Target, a gamma-glutamylcyclotransferase family protein from Spirosomataceae: MEKLYNLFTYGTLMQGFDNPYARKLRLSANYIGKGYFNGKLFRVEWYPGALYEPDAPTRVHGEIYQLNSLEILNELDEYEDVLEDEAASLYVRKVVPVRCSQELVRDSQEVIIPCWAYLYNQPVTDLPLIENGYFKTTP

Starting binder, a nanobody, numbered sequentially along its chain like the target: EVQLVESGGGLVQPGGSLRLSCAASGGDSSLNDSGWFRQAPGKEREFVAAINVGVDYTAYADSVKGRFTISADNSKNTAYLQMNSLKPEDTAVYYCAKSYSPRRYDWGQGTLVTVSS

The predicted pose of the binder on its target:
């Protein structure tokens, strides 16, 4: 079984956020670049939630990190409220195909990198959709 | 341990303004990632506004957009909520919060805002 060291973040774990888990991620991983997966991004409160939907016309944009160790995933699971009872979990950690920015594109149309991602696991029916797929404003 | 103390609440007529303050002390007293919540009598605590200074990000509940403004002054470890065009529906106890994760916060004791004729 191959071990997966890539993590895709689209919310409060991205660069610039000042919380202990975001800081620890930056100390425990290398920033690789920007990417996206097909899906829907919702505003929950001050934090976002994304669904992976490969056929969606919208994208979820974020950042790709290469983790130095998989042990940090235990701490990030705690941050994202991933529980043994999946139905009660705020997020679930799944592998998604992330499409990378031009720095990783070579000889082909698009580079797809499998990444861990924290997908929102509560109802989205009444949540506003972030149609452009960016949680924070891109400069 | 961080301690949060809200101030600036009171009685105001509809259409009026109030400015709430939240002073942080002890522990990690940075309010770079902080917010305001409120709880009306008989209702659940609800999100009002949040700020993250590091990414120049603010968020507001739909019910307060355009009327409320959140800000922070980290040189004073203080966050502010400017509330304009107040309505009777804004009556609640307002809580300052410092967020550590989506479901973990340190809370202040609250300050009462009453909007009534």
């Amino acid at each position: 079984m191959e071990k997966l060291y890539n993590l895709f973040t689209y919310g409060t774990l991205m660069q610039g956020f000042d919380n202990p888990y975001a800081r620890k991620l930056r100390l425990s991983a290398n920033y690789i670049g920007k990417g996206y997966f097909n899906g829907k991004l919702f505003r929950v409160e001050w934090y976002p939630g994304a669904l992976y939907e490969p056929d969606a016309p919208t994208r979820v944009h974020g950042e790709i990190y290469q983790l130095n160790s998989l042990e940090i995933l235990n701490e990030l699971d705690e941050y994202e409220d991933v529980l043994e009872d999946e139905a009660a979990s705020l997020y679930v950690r799944k592998v998604v195909p992330v499409r990378c920015s031009q720095e990783l594109v070579r000889d082909s149309q698009e580079v797809i990198i499998p990444c861990w991602a924290y997908l929102y696991n509560q109802p989205v029916t009444d949540l506003p959709l972030i149609e452009n797929g960016y949680f924070k404003t891109t400069p | 341990e961080v301690q949060l103390v809200e101030s600036g609440g009171g009685l105001v007529q509809p259409g009026g303004s109030l400015r709430l303050s939240c002073a942080a002390s002890g522990g990690d007293s940075s309010l770079n990632d902080s917010g305001w919540f409120r709880q009306a009598p008989g209702k659940e605590r609800e999100f009002v506004a949040a700020i993250n200074v590091g990414v120049d990000y603010t968020a507001y509940a739909d019910s307060v957009k355009g009327r409320f403004t959140i800000s922070a002054d980290n040189s004073k470890n203080t966050a502010y909520l400017q509330m304009n065009s107040l309505k009777p529906e804004d009556t609640a106890v307002y809580y300052c919060a410092k967020s550590y994760s989506p479901r973990r916060y340190d809370w202040g004791q609250g300050t009462l805002v009453t909007v009534s004729s």

The site includes the target's loop residues G16 to N19, E45 to Y47, D81, L90, F135 and K136, along with helical Y21 and E78 to E80. The binder reaches it with its three CDR loops and some framework. All structures and binding effects here are computed estimates, untested by experiment. Each candidate carries substitutions in the working design, the best binder so far, and is compared with it.

The first candidate is Y57G/R103E. In CDR2, Y57 rests against target F135, while R103 in CDR3 lies against target L90 and forms a salt bridge with D81. With this pair, predicted binding gets much worse. No reliable complex emerges. Glutamate would put a negative charge beside the target's aspartate, and glycine removes an aromatic ring, so either could be responsible.

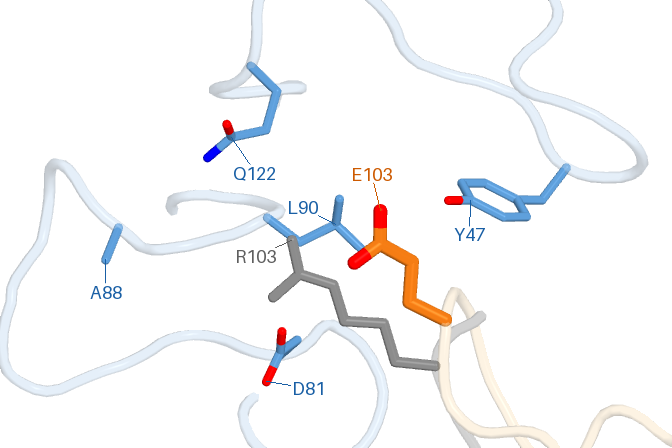
R103E near target D81, A88 and L90, with the old side chain gray, the new one orange and target residues blue. Here and below, any dashes link polar atoms that lie close in one sampled model; the text counts only contacts that most of the models share.

Next comes P102T/Y105F, both in CDR3. P102 nestles among target W46, Y47, Y79 and L90, and Y105 touches and hydrogen-bonds to W46. Edited this way, the binder is expected to bind less strongly. The model cannot place it with confidence. Threonine gives up proline's rigidity and phenylalanine lacks tyrosine's hydroxyl, but their effects cannot be separated.

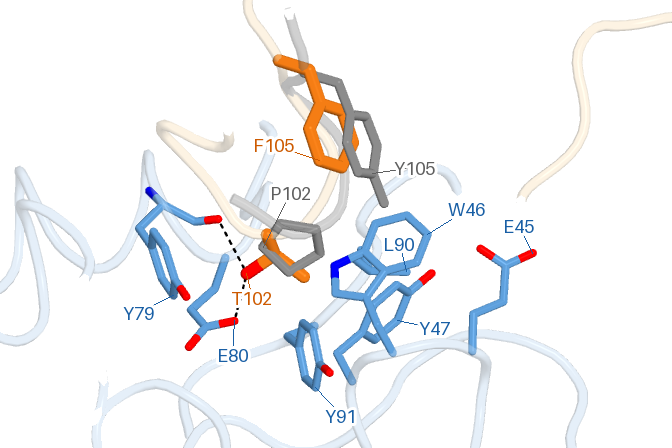
P102T/Y105F with target E45, W46, Y47, Y79 and L90.

R103Y changes only the arginine that meets target D81 and L90. The computed result is much weaker binding, with no dependable pose. Tyrosine offers nonpolar surface but no positive charge, which suggests that the salt bridge matters.

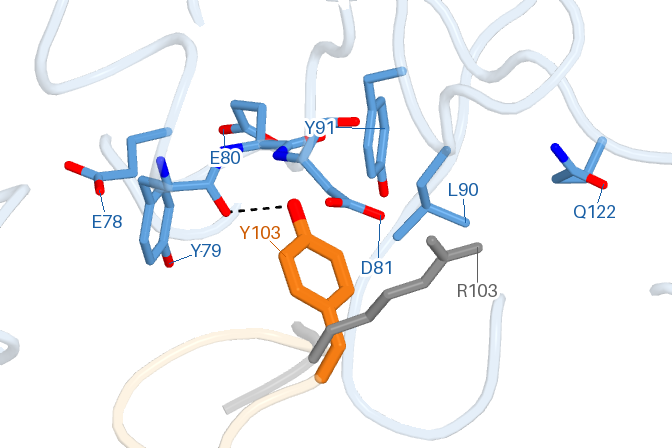
R103Y with target E80, D81, L90 and Y91.

Y100W enlarges a CDR3 ring that leans on target P20. Predicted engagement of the target persists about unchanged. Tryptophan also leans on P20, and binder S30 and D33 pick up contacts with target D18, while P102 loses touch with W46. Either ring seems to serve, and the working design keeps tyrosine.

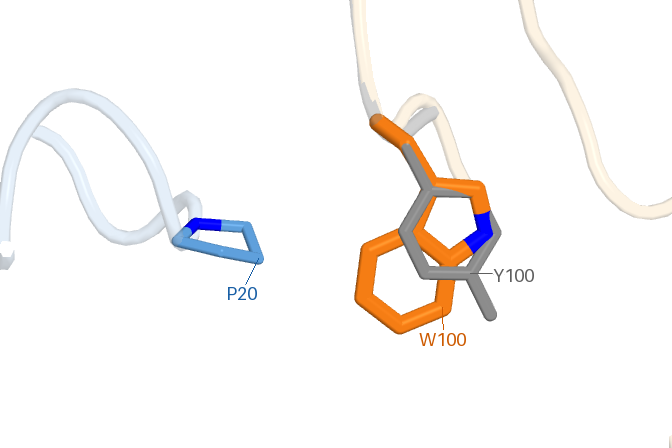
Y100W beside target P20.

Y57T replaces the CDR2 tyrosine lying against target F135. Predicted affinity stays roughly level. Threonine only grazes target K136 and T137; elsewhere, binder S30 and D33 gain hydrogen bonds to target D18, and P102 loses its W46 contact. The ring appears dispensable here, but the substitution brings no gain and is not kept.

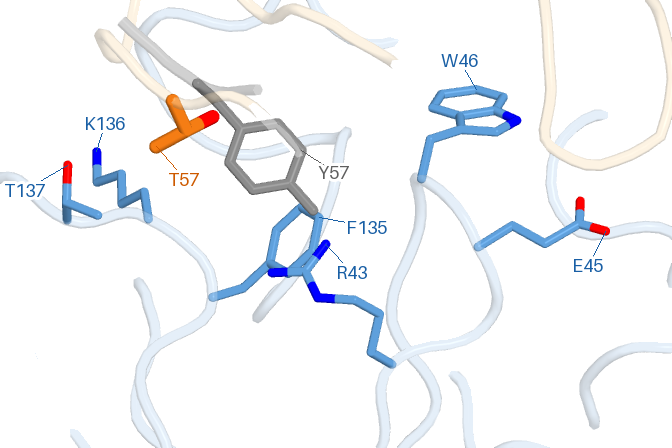
Y57T with target W46, F135, K136 and T137.

N52Q/G54S alters CDR2, where N52 sits against target F17 and G54 just brushes G16. Modelled binding gets better, and this becomes the working design. Q52 lightly touches target F17 and W46, and S54 grazes D18. Binder F37 and Y105 gain contacts with target E45, while V55 leaves K136, R104 loses its hydrogen bond to Y21, and Y105 no longer stacks against W46. The benefit may come from a small resettling of the interface, and neither substitution can be credited alone.

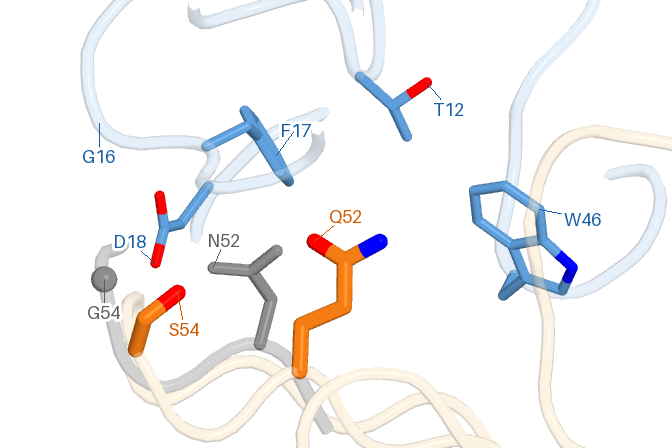
N52Q/G54S with target G16, F17, D18 and W46.

T58R/S101R introduces arginines at T58 in CDR2, which has no consistent target contact, and at S101 in CDR3, which touches target Y79. This binder is predicted to bind less strongly and is set aside. R58 still makes no lasting contact. R101 keeps Y79 and forms a salt bridge and a hydrogen bond with target E78, and binder R104 gains a salt bridge to D81. However, binder Y57 loses a hydrogen bond to the target's W46 backbone. Extra charge pairs evidently need not help, perhaps because exposed charges are already well satisfied by water.

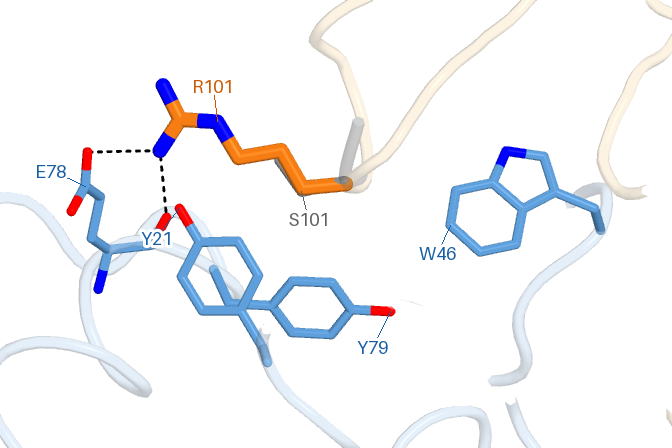
S101R with target Y21, E78 and Y79.

V55I/S101T adds a methyl group to each of two side chains: V55 in CDR2, against target F17, and S101, against target Y79. The calculation gives weaker binding. I55 keeps F17, and T101 touches target Y21 as well as Y79. These contacts do not explain the decline, though one of the positions may have little spare room.

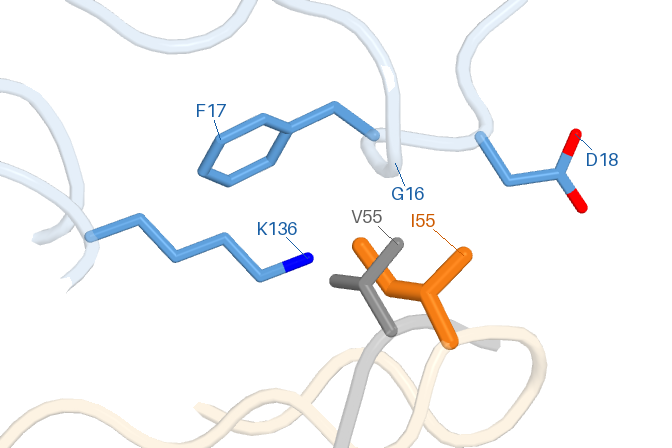
V55I with target G16, F17, D18 and K136.

Y100R replaces a tyrosine that, in the current working design, only skims target Y21 and Y79. Predicted engagement wanes. Arginine lies against target P20, and binder S54, V55 and Y105 gain contacts with target G16, K136 and W46, respectively. The contacts give no clear reason, but tryptophan's earlier tolerance suggests that a ring suits this position better than a flexible, charged chain.

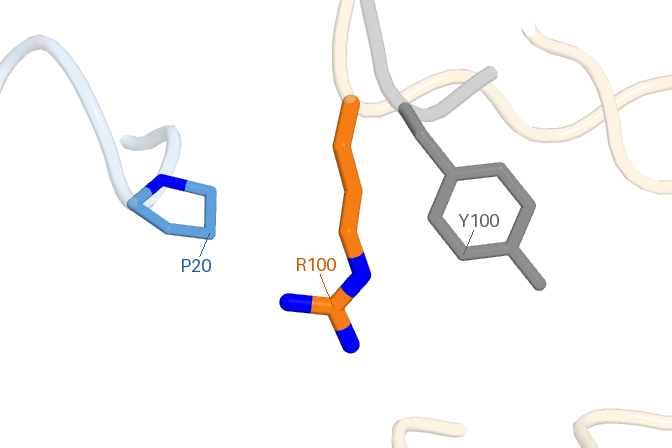
Y100R beside target P20.

A50E changes a small CDR2 residue that sits against target W46. Predicted affinity falls sharply, and no convincing complex is found. Glutamate probably crowds the tryptophan and brings a charge into a place suited to a methyl group.

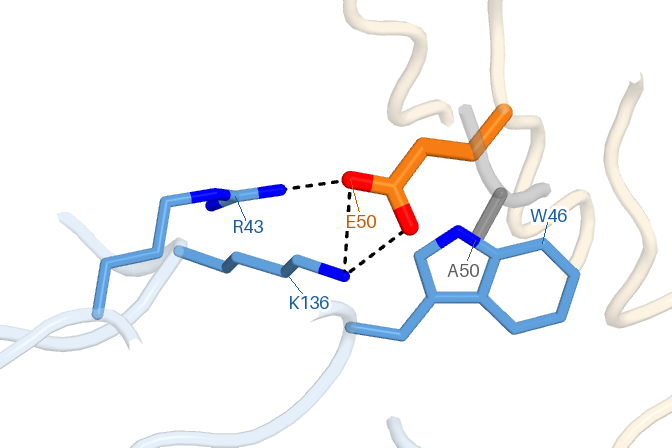
A50E with target R43, W46 and K136.

R103F returns to the arginine at target D81 and L90, which now also hydrogen-bonds to the target's A88 backbone. Expected binding gets much worse, with no trustworthy pose. Phenylalanine can supply neither polar interaction. Taken with the tyrosine and glutamate variants, this points to a need for a positive hydrogen-bond donor.

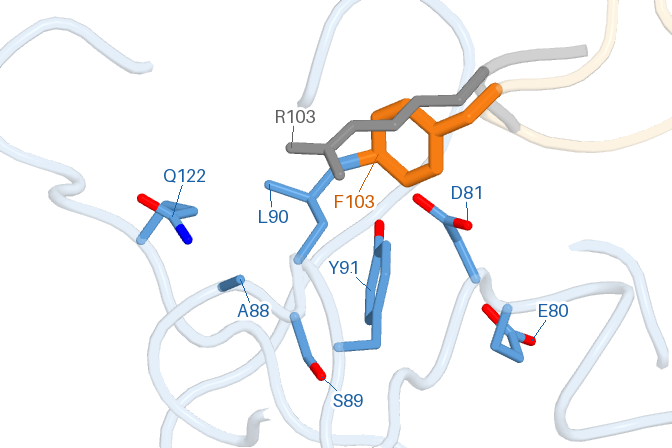
R103F with target D81, A88, L90 and Y91.

R104P changes the neighboring CDR3 arginine, which forms a salt bridge with target E78. The binder is predicted to bind far less strongly, and its placement becomes uncertain. Proline removes the charge and also restricts the backbone, so a distorted loop is as plausible a cause as the missing salt bridge.

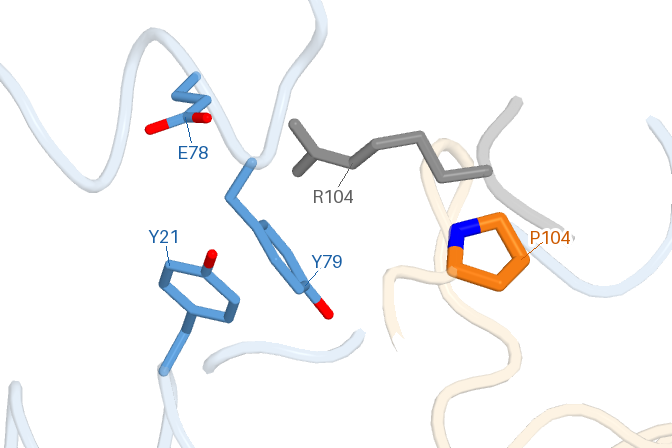
R104P with target Y21, E78 and Y79.

S54V replaces the CDR2 serine that grazes target D18. Computed binding is tighter, and the substitution joins the working design. Valine packs properly against D18, with no other contact changes. Its branched side chain probably fills a small gap, a reminder that even an aspartate offers surface to pack against.

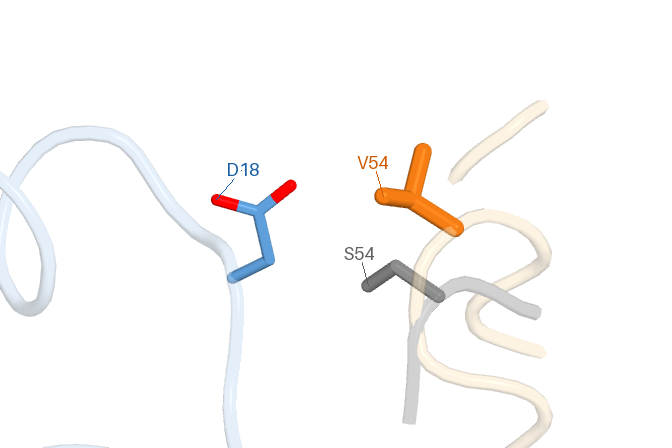
S54V beside target D18.

V54H/Y105R changes that valine on target D18 together with Y105, which now hydrogen-bonds to target E45 and W46. Modelled engagement wanes steeply, and no reliable pose remains. Arginine might seem a match for E45, but it may not reproduce tyrosine's geometry, and histidine may fit poorly at D18. Either could account for the loss.

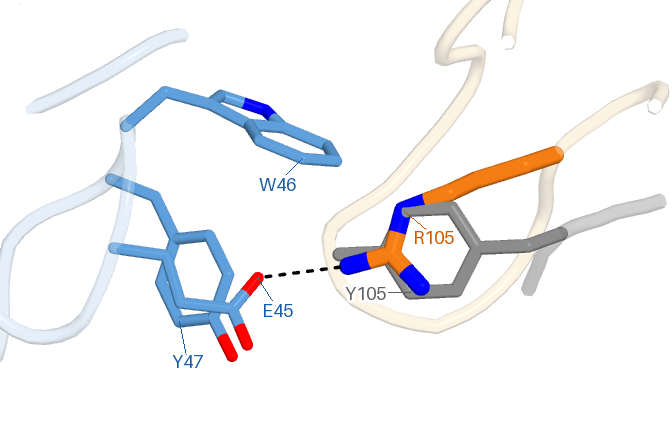
Y105R with target E45, W46 and Y47.

V55I/P102L enlarges V55, now against target F17 and D18, and P102, among target W46, Y47, Y79 and L90. Predicted affinity falls. I55 adds target G16, while L102 adds E80, Y91 and a backbone hydrogen bond to Y79, and binder R104 packs against E78. Meanwhile, binder R103 loses its bond to target A88, and F37 and Y105 lose E45. Leucine may shift CDR3, although V55I, present in an earlier weaker candidate too, is also suspect.

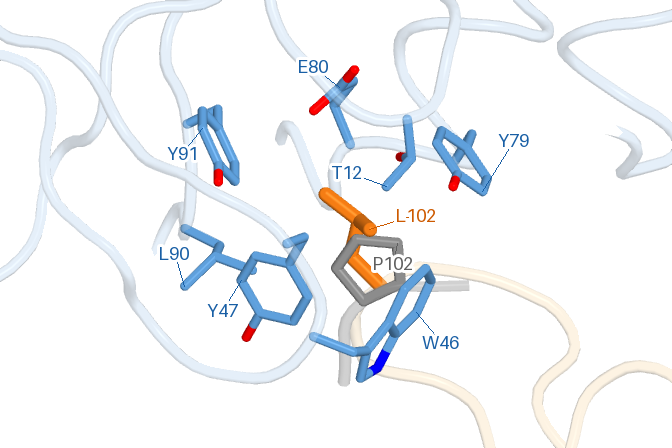
P102L with target W46, Y47, Y79, E80, L90 and Y91.

D33F replaces a CDR1 aspartate that is scarcely in contact with target D18. Binding is computed to get much worse. The ring reaches target T12, F17 and W46, and binder Y100 gains P20, but V54 loses target D18 and binder D62 loses a salt bridge to target R43. The bulky ring may wedge the partners out of their preferred fit.

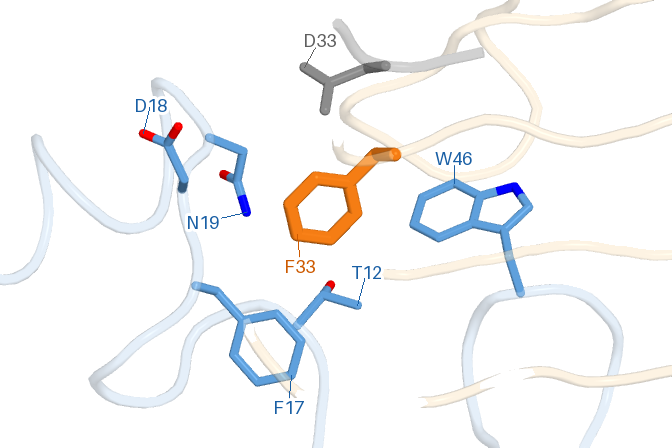
D33F with target T12, F17, D18 and W46.

S99I replaces a CDR3 serine that makes only glancing contact with target W46. This binder is expected to bind far more strongly and becomes the working design. Isoleucine packs against W46, while binder F37 and Y105 lose their contacts with target E45. Covering the tryptophan with a nonpolar side chain appears to be worth much more than those contacts.

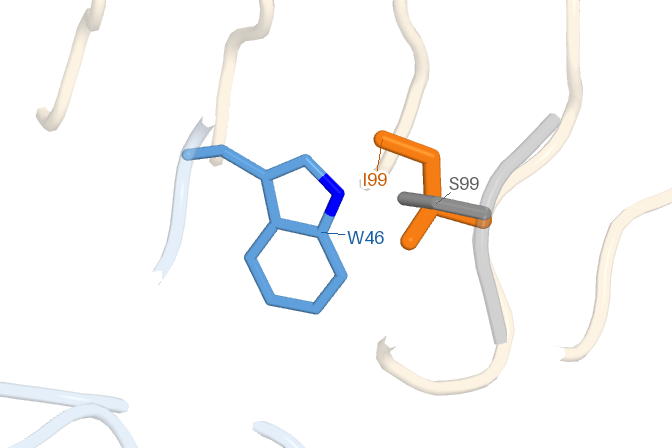
S99I beside target W46.

Q52T shortens the CDR2 glutamine that lightly touches target F17, D18 and W46. The computed result is much weaker binding. Threonine packs against F17 but no longer reaches the other two. The contacts hardly explain so large a drop; glutamine's reach may matter, or threonine's branching may disturb the loop.

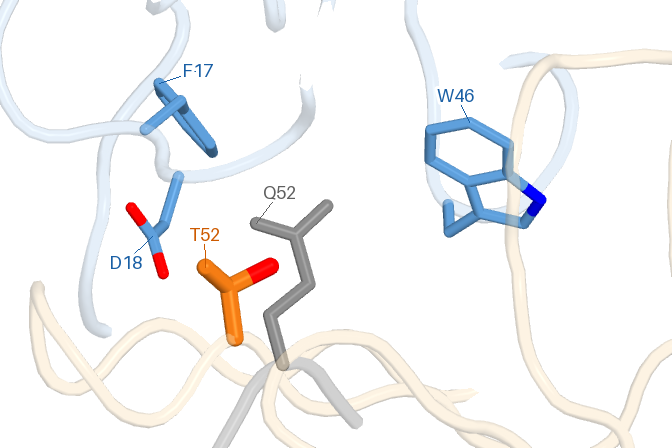
Q52T with target F17, D18 and W46.

The best design overall carries N52Q/G54V/S99I relative to the start. It has a confidently modelled interface and is predicted to bind far better than the starting binder.

Its sequence: EVQLVESGGGLVQPGGSLRLSCAASGGDSSLNDSGWFRQAPGKEREFVAAIQVVVDYTAYADSVKGRFTISADNSKNTAYLQMNSLKPEDTAVYYCAKIYSPRRYDWGQGTLVTVSS

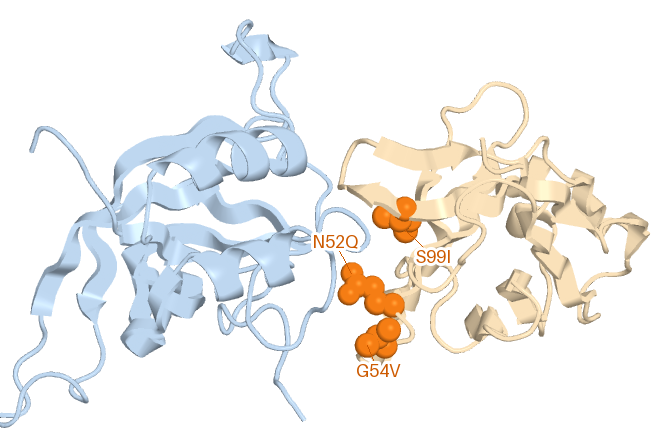
The final complex, with the target pale blue, the binder pale orange and side chains that differ from the start as orange spheres.

The predictions favor a binder that surrounds target W46 with snug, largely nonpolar side chains: F47, a small A50, A59, I99 and P102, with Y105 supplying a hydrogen bond. Isoleucine at 99 gives the largest predicted gain. On the target's G16 to D18 loop, they favor valine at 54, with V55 retained and glutamine rather than threonine at 52. Position 103 appears to need arginine for target D81, A88 and L90, and R104 is best kept near target Y21 and E78. S101 and P102 are also best left alone, although they were changed only in pairs. Positions 57 and 100 are more forgiving, accepting threonine and tryptophan, respectively.

The predictions argue against glutamate at 50, a bulky ring at 33, arginine at 100, aromatic replacements at 103 and proline at 104. Added contacts and salt bridges alone are a poor guide on this target, where the clearest modelled gains come from modest nonpolar side chains that turn a glancing contact into a close one.